Designing a minibinder against a Methylobacter Uma2 family endonuclease

The starting design is a 64-residue minibinder with four helices, set against a Uma2 family endonuclease from Methylobacter. The target sequence may be just one domain of the protein.

Target: MTKTANKQASYQDIIDLPENMVGEIINGRLEMRPKSATRYALASSSLGAELISSFQEDQDGAGGWWIIDEPVCHLDSHVLVPDLVGWRRQRMPALPKTACFKTPPGWVCEILSPTTTRIDRIVKMPIYAELGINYLWLIDPVLRTLEAYELHDGRWLLTGAHADNESIAIAPFAEHTFSLTDLWE

Starting design: MRFEDLSPKAQEALRRRARLIKDLVKRDPEAREALRLIYGNRSPLASFFKDEEELRAFFDRIFS

Structure prediction before any mutation:
């Protein structure tokens, strides 16, 4: 029986994908999904706009945030493309000129769908914890829910669970209250 | 799916998002090239436009 070394997926494999696909490299394997449907675009665009409006600039002397849609993050051996990602500007003072993000973010948000929720919850959440990402939001546009997690001693603590049209002010963006109304149709 | 196929609410969300990106480029000219790469050729917004000409015109107004 011959042993064959399997080639680990590379960033070139992501580049070679059709434009209608999003690619990631997770634990050395190429993972692919089609680009999001309308309801997921609404949730991500509305949330991104809200967070940029309120938090991208320095508001309390703490420094602002970079809030980026679907950045390509090269972290350890993974190439990850979360739906929305936040970095404090103190930790990443300038955006990378290559648009290749190698600084671990402080906040990650995944917009769940029936085809991605298993990977997001079972595979990516543990990886985000190992990478030391302090805040994770999971948003389900079908259920109209938001779950907020904070990393404590390598484990995810559920710190908020919200739904429908609630007004929220939750970490790391607790300085301003905003309504979930605009995330849904 | 094209931009015109989105609900009015989704269209407005994308327009608001694009305006905020444009404002960021105006306030931080050194971030312009990085933002162009992030939101340009492989932008998540690309799937919502009629064709490449419409997409290019939209981003040219933002990143010109």
């Amino acid at each position: 029986m011959t042993k064959t070394a399997n080639k680990q997926a590379s960033y070139q494999d992501i580049i070679d994908l059709p434009e209608n696909m999003v690619g990631e490299i997770i634990n050395g394997r190429l993972e692919m999904r089609p680009k999001s449907a309308t309801r997921y675009a609404l949730a991500s665009s509305s949330l991104g706009a809200e967070l940029i409006s309120s938090f991208q600039e320095d508001q309390d002397g703490a420094g602002g945030w970079w809030i980026i849609d679907e950045p390509v993050c090269h972290l350890d051996s993974h190439v990850l493309v979360p739906d929305l990602v936040g970095w404090r500007r103190q930790r990443m003072p300038a955006l990378p000129k290559t648009a290749c993000f190698k600084t671990p973010p402080g906040w990650v948000c995944e917009i769940l769908s029936p085809t991605t929720t298993r990977i997001d919850r079972i595979v990516k959440m543990p990886i985000y914890a190992e990478l030391g990402i302090n805040y994770l939001w999971l948003i389900d546009p079908v259920l109209r829910t938001l779950e907020a997690y904070e990393l404590h001693d390598g484990r995810w603590l559920l710190t908020g669970a919200h739904a429908d049209n609630e007004s929220i002010a939750i970490a790391p963006f607790a300085e301003h209250t905003f309504s979930l109304t605009d995330l849904w149709e | 799916m094209r931009f015109e196929d989105l609900s009015p609410k989704a269209q407005e969300a994308l327009r608001r998002r694009a305006r905020l990106i444009k404002d960021l480029v105006k306030r931080d000219p050194e971030a312009r090239e990085a933002l162009r790469l992030i939101y340009g050729n492989r932008s998540p917004l690309a799937s919502f436009f009629k064709d490449e000409e419409e997409l290019r015109a939209f981003f040219d107004r933002i990143f010109s």

Binder helix 1 lies along the target helix bearing L42, S45, A49 and I52, and makes salt bridges from R16, R17 and R27 to target E50, D69 and E57, respectively. Helix 2 sets hydrophobic side chains against target I68 and the loop from L95 to F101, while its Y39 hydrogen-bonds to target D69. Helix 3 adds P44 beside target D69 and E70, and F48 against target A41.

All structures and outcomes here come from computation, with no affinity measured. Each trial modifies the best design so far and is compared with it, and replacements are carried forward only when they improve on it.

1. Y39→M, in binder helix 2, is predicted to impair binding. The tyrosine rests against target D69 and hydrogen-bonds to both its side chain and its backbone. Methionine has no hydroxyl to offer and finds no lasting partner, and neighboring binder I38 loses target A99. The site appears to need more than hydrophobic bulk.

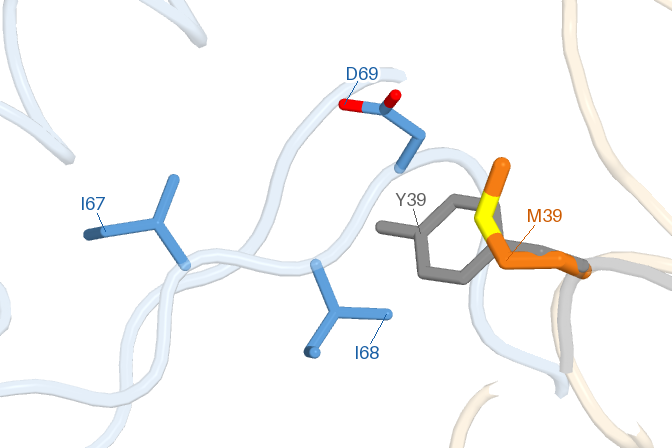
Y39→M beside target I67, I68 and D69, with the old side chain in gray, the new one in orange and target residues in blue. Each close-up shows one of several predicted models, with close polar atoms joined by dashes; the discussion ignores those that don't recur across predictions.

2. D28→F, in the loop after binder helix 1, gives a better predicted binder. The aspartate only grazes target W66 and R89, whereas phenylalanine settles against W66. An aromatic ring can cover tryptophan without the cost of burying a charge, which probably explains the gain. Elsewhere, binder R42 gains a backbone hydrogen bond to target K35, and binder R17 slips off target I52. F28 is carried forward.

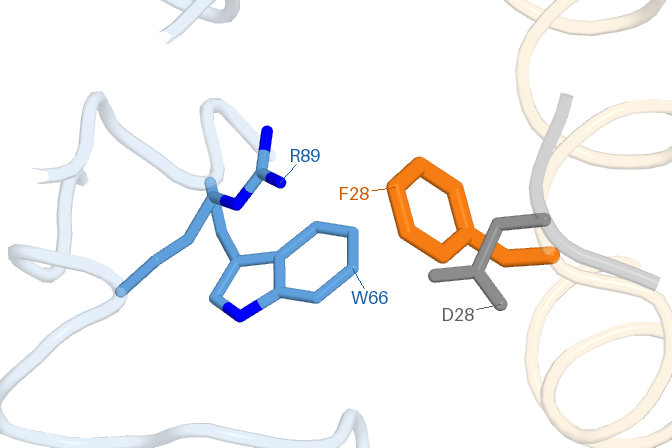
D28→F with target W66 and R89.

3. A34→I in helix 2 and S47→R in helix 3 are together expected to hurt. Isoleucine trades alanine's contact with target K97 for L95, T98 and A99. Where serine hardly reaches the target, arginine lies against K35, hydrogen-bonds to S36 and forms a salt bridge with E70. Binder R42 loses its backbone bond to target K35, but the otherwise richer contacts do not explain the decline, and neither replacement can be singled out.

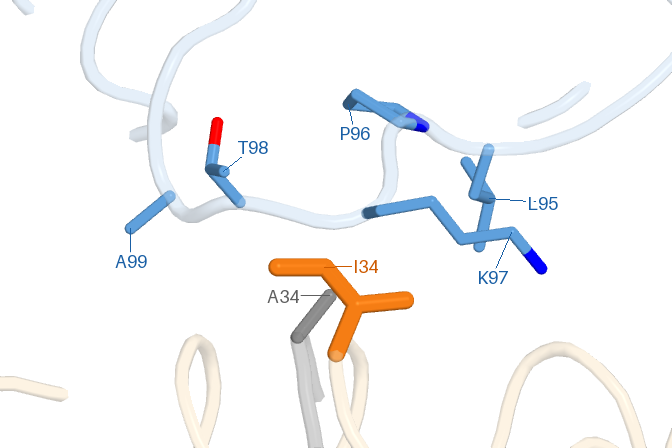
A34→I beside target L95, P96, K97, T98 and A99.

4. With A13→L and R17→F, both in helix 1, the modelled interaction gets weaker. Leucine makes firmer contact with target S45 than alanine does. Phenylalanine stays against target S45 and A49 but cannot reproduce arginine's salt bridge to D69 or its hydrogen bond to the I67 backbone. Binder S7, K9 and Y39 also lose hydrogen bonds, so the added bulk may shift the way the binder sits.

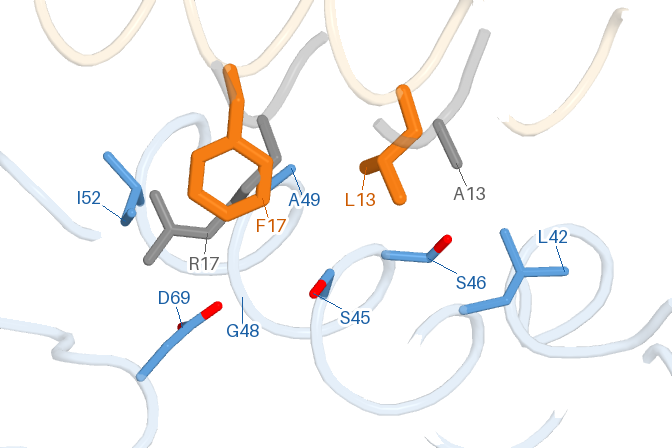
R17→F and A13→L along target L42, S45, S46, G48, A49, I52 and D69.

5. L24→F in helix 1, with R42→K in the loop before helix 3, is predicted to destabilize the complex. Phenylalanine keeps leucine's contact with target W66 and adds Q56. Lysine preserves the positive charge but only brushes the target, losing the backbone hydrogen bond to K35. Binder Y39 also loses a hydrogen bond to target D69. These polar losses may outweigh the extra packing, though either replacement could be responsible.

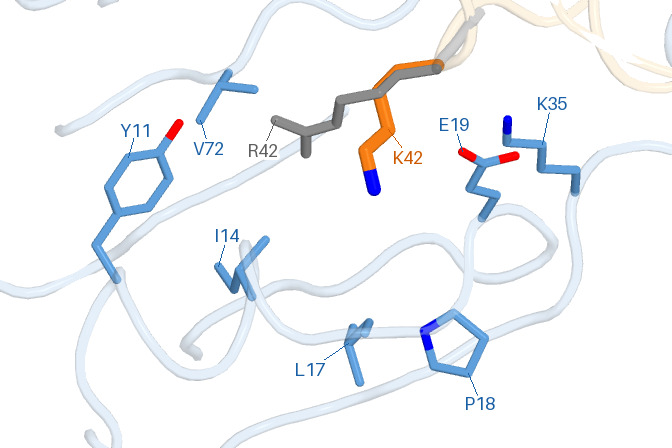
R42→K among target residues including L17, P18, E19 and K35.

6. S7→A, just before helix 1, and L14→M, within it, leave predicted binding about the same. Alanine gives up serine's hydrogen bond to target E185, while methionine, like leucine, merely skims target A41 and S45. Binder A13 gains contact with target S46. Unless the effects cancel, the E185 bond seems to be worth little. Neither replacement is kept.

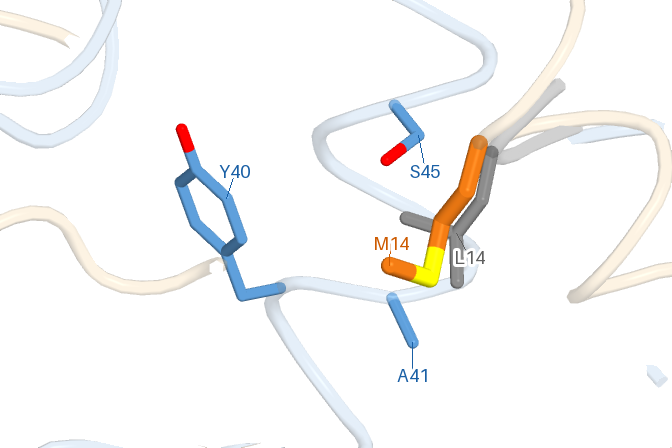
L14→M near target Y40, A41 and S45.

7. N41→L in the loop before helix 3, with L45→F in that helix, is predicted to improve binding greatly. Asparagine lies loosely near target E19 and K35, whereas the leucine hydrogen-bonds to K35 through its backbone. Phenylalanine just reaches target D69, where the old leucine has no persistent contact. Such modest changes hardly account for so large a gain. The new side chains may hold the loop and helix in a more favorable shape, but their shares cannot be separated. Both join F28 in the best design so far.

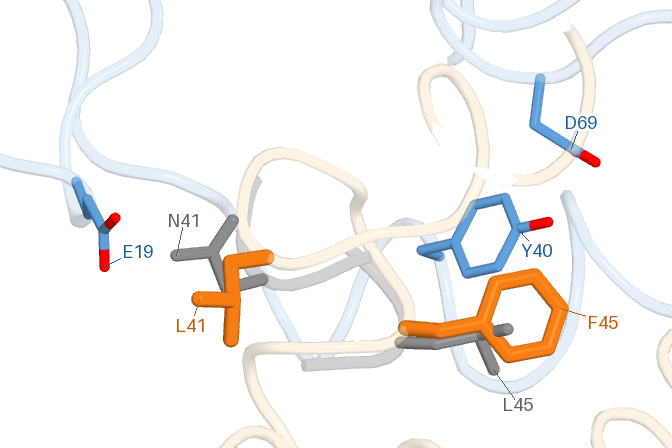
N41→L and L45→F with target E19, Y40 and D69.

8. R17→L in helix 1 and Y39→F in helix 2 make a much poorer predicted binder. Leucine lies against target S45 and A49 but drops arginine's links to I67 and D69. Phenylalanine, lacking tyrosine's hydroxyl, loses the hydrogen bonds to target D69 and scarcely meets it. Binder L24 also leaves target W66. The aspartate is stripped of both polar partners, a plausible cause, although this pair cannot show which loss matters more.

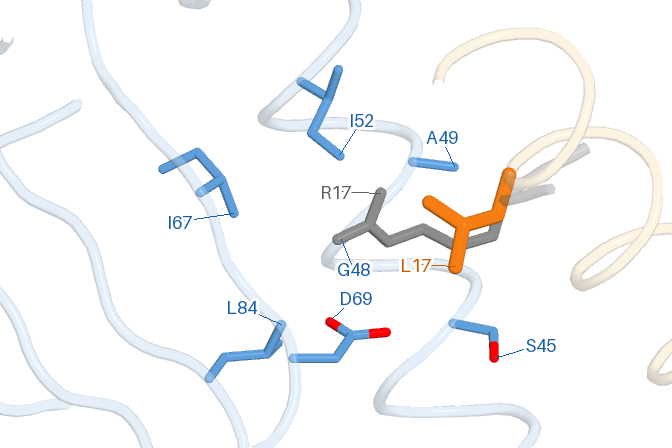
R17→L amid target S45, G48, A49, I52, I67, D69 and L84.

9. The modelled interaction weakens with A34→P in helix 2 and F48→L in helix 3. Proline retains alanine's contact with target L95 and adds P96 and K97, while the smaller leucine loses phenylalanine's contact with target A41. Proline also lacks a backbone NH and can strain a helix, so either that or the missing ring could be the cause.

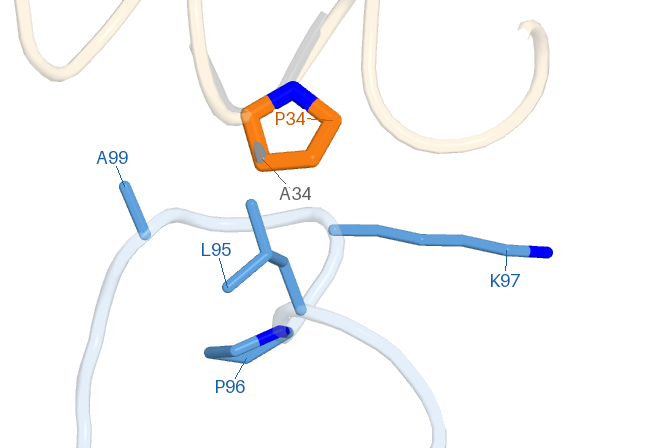
A34→P against target L95, P96, K97 and A99.

10. F45→R, in helix 3, is expected to hurt badly. Phenylalanine makes only glancing contact with target D69, and arginine, despite its complementary charge, finds no regular partner on the target. So small a contact change cannot explain the result. More likely, a hydrophobic residue here supports the binder's own packing.

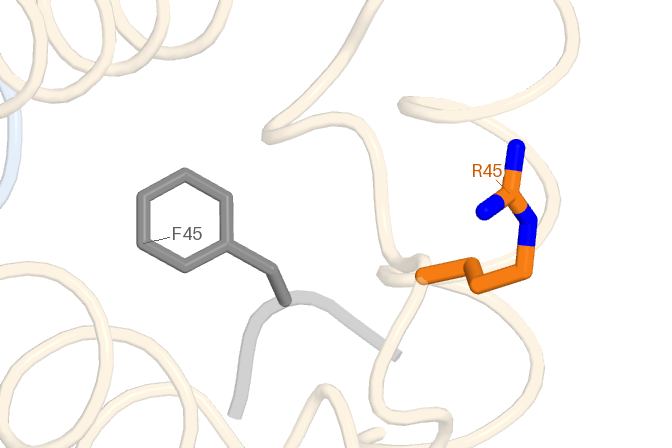
F45→R, with the old binder laid onto the new pose and no target residue near enough to draw.

11. L55→R, in helix 4, is predicted to destabilize the complex severely. Neither side chain has sustained contact with the target, so the interface offers no explanation. Leucine may belong to the binder's core, where a charge would disturb the fold that presents the binding helices.

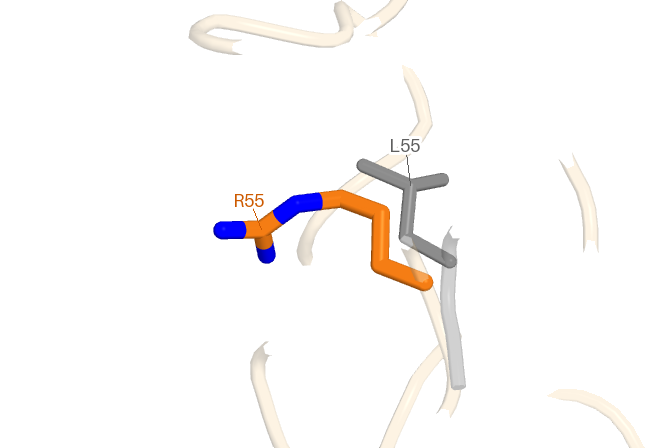
L55→R, with no target residue close enough to be shown.

12. A13→L in helix 1, combined with R42→Q in the loop before helix 3, yields a far poorer predicted binder. In the best design so far, R42 hydrogen-bonds to the backbone of target I15, L17 and P18, lies against E19, and bonds to K35 through its own backbone. The shorter, neutral glutamine keeps only a faint contact with K35. Leucine reaches target L42 and D182, but binder K9 loses L42, and binder R17 and Y39 lose hydrogen bonds. Losing arginine's network is an appealing explanation, yet A13→L also features in the decline in trial 4.

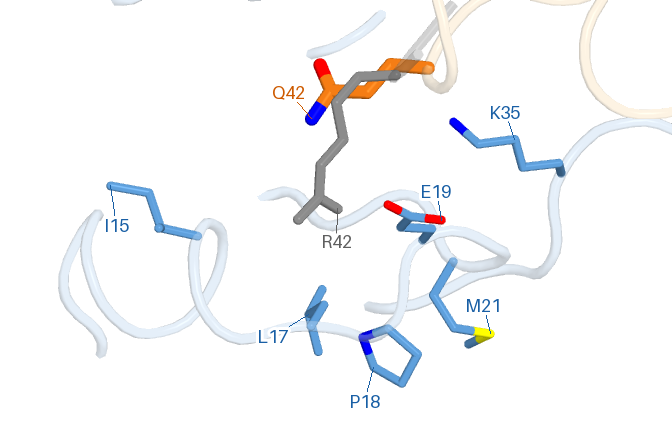
R42→Q beside target I15, L17, P18, E19, M21 and K35.

13. R17→A, in helix 1, has essentially no effect on predicted binding and is not kept. Alanine gives up the salt bridge to target D69, the hydrogen bond to I67 and the packing against G48 and I52, and only grazes S45 and A49. Binder M1 and L20 pick up target T38 and S53, respectively. Arginine thus seems dispensable, perhaps because its bonds only repay the cost of taking its charge out of water. That makes Y39→F the stronger suspect in trial 8.

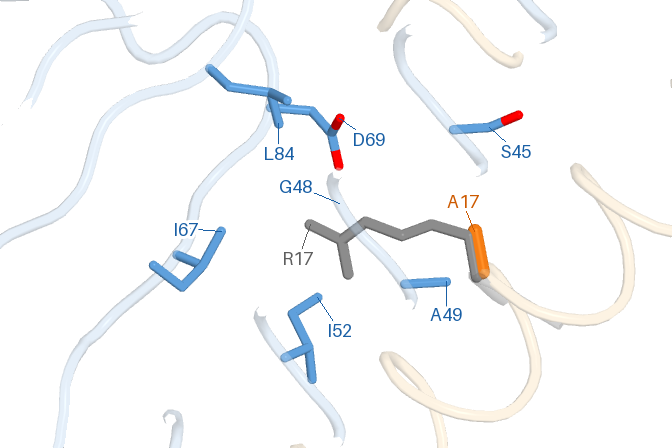
R17→A with target S45, G48, A49, I52, I67, D69 and L84.

14. A10→K, in helix 1, is predicted to impair binding sharply. Alanine sits lightly near target L42 and E185. Lysine presses against L42 without forming a salt bridge to E185, and binder K9 loses its own contact with L42. Farther along, binder R17 loses its bond to target I67 and binder L24 leaves target Q56. A long, charged side chain here may lever the helix out of position.

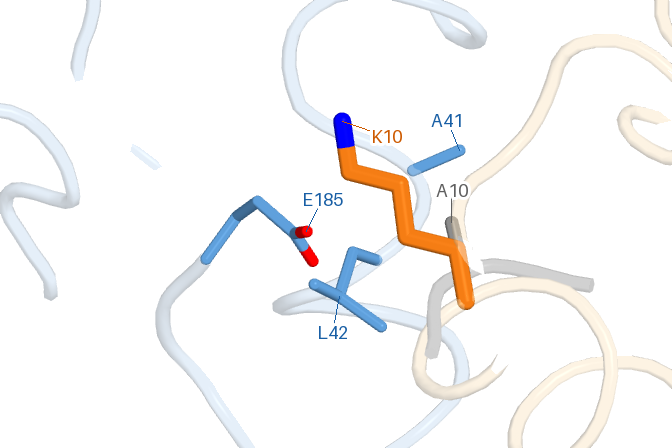
A10→K near target A41, L42 and E185.

15. With R27→S in helix 1 and Y39→E in helix 2, the modelled interaction becomes much weaker. Serine loses the salt bridge to target E57, and glutamate keeps none of tyrosine's contacts with target D69, which it would be expected to repel. Binder L24, F28 and A34 also lose target Q56, R89 and L95, respectively. The result fits the earlier sensitivity of Y39, but leaves the value of R27 unresolved.

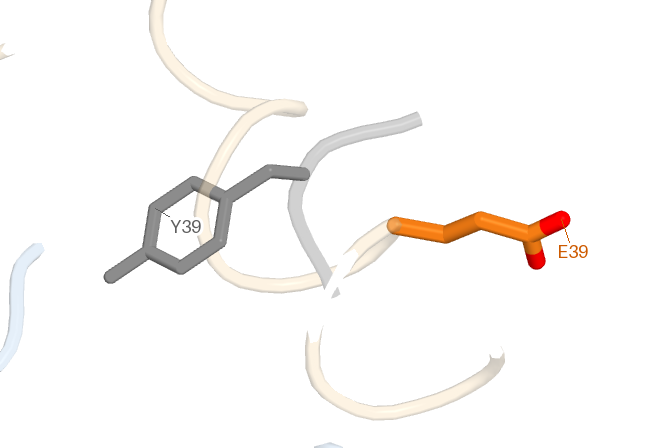
Y39→E, with the old binder superposed on the new pose and no target residue within drawing range.

16. R17→M, in helix 1, leaves the modelled interaction about as strong as before and is not carried forward. Methionine keeps arginine's packing against target S45, G48 and I52 and adds A49, without the polar links to I67 and D69. Binder L20 gains target S53, while binder L24 loses target W66. As with alanine, the salt bridge appears optional.

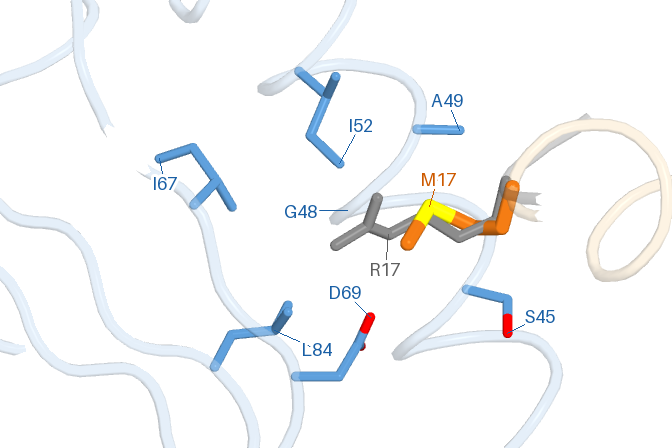
R17→M among target S45, G48, A49, I52, I67, D69 and L84.

17. S43→Q and P44→N, where the loop enters helix 3, are predicted to destabilize the complex greatly. Glutamine contacts target E70 but lacks serine's backbone hydrogen bond to K35. Asparagine keeps proline's contact with target E70 and loses D69, and binder L37 comes off target A99. Serine followed by proline is a common way to start a helix, so the pair may fix the local backbone shape.

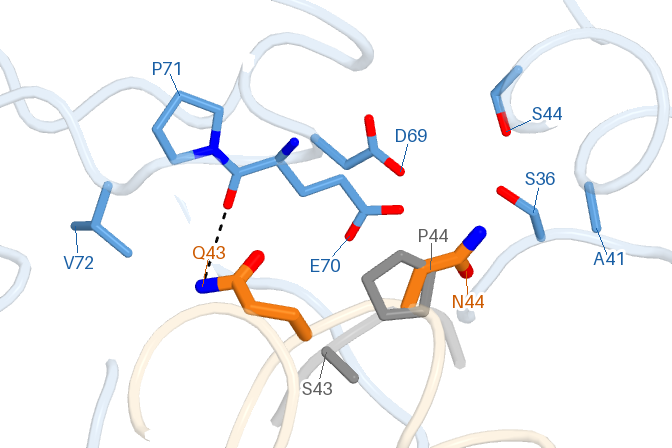
P44→N and S43→Q with target residues including S36, A41, D69 and E70.

18. A10→F in helix 1, together with Y39→E in helix 2, gives a much poorer predicted binder. Phenylalanine spreads over target T38, R39, A41 and L42, well beyond alanine's reach, while glutamate again loses target D69. As in trial 14, binder K9 leaves target L42 and binder L24 leaves target Q56. New contacts with target L95 and T98 evidently do not compensate. Both positions are sensitive when changed alone, so both replacements may contribute.

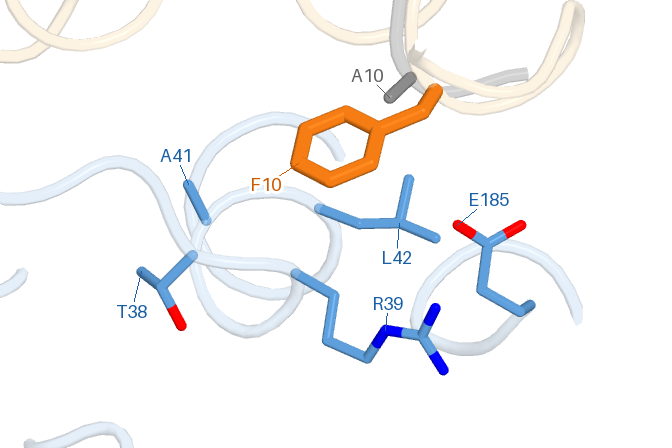
A10→F against target T38, R39, A41, L42 and E185.

The best design overall comes from trial 7 and carries D28→F, N41→L and L45→F. It is a far better predicted binder than the start, and its interface is modelled with confidence.

Final design: MRFEDLSPKAQEALRRRARLIKDLVKRFPEAREALRLIYGLRSPFASFFKDEEELRAFFDRIFS

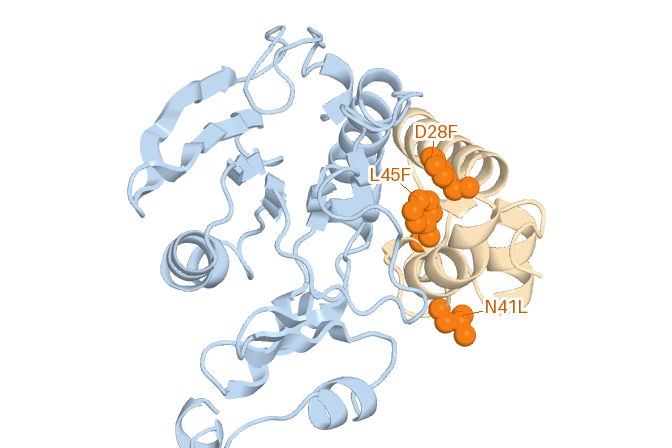
The final complex, with the target in pale blue, the binder in pale orange and side chains that differ from the start as orange spheres.

The predictions favor tyrosine at binder position 39, hydrogen-bonded to target D69, and an aromatic ring at position 28 against target W66. They also favor the binder segment L41, R42, S43, P44 and F45, whose loop holds target K35 through backbone bonds while R42 reaches the target backbone around L17. Most evidence for that segment comes from paired replacements. Hydrophobic binder residues L20, L24, L35, L37, I38 and F48 fill out the modelled interface, with polar contacts from K9, R16 and R27, though none is tested alone.

Binder position 17 accepts alanine or methionine about as well as arginine, despite arginine's extensive contacts. Positions 10 and 13 seem best left small, with firmer evidence at 10. The predictions argue against replacing Y39, and against arginine at positions 45 and 55, where hydrophobic side chains appear to matter despite little or no contact with the target.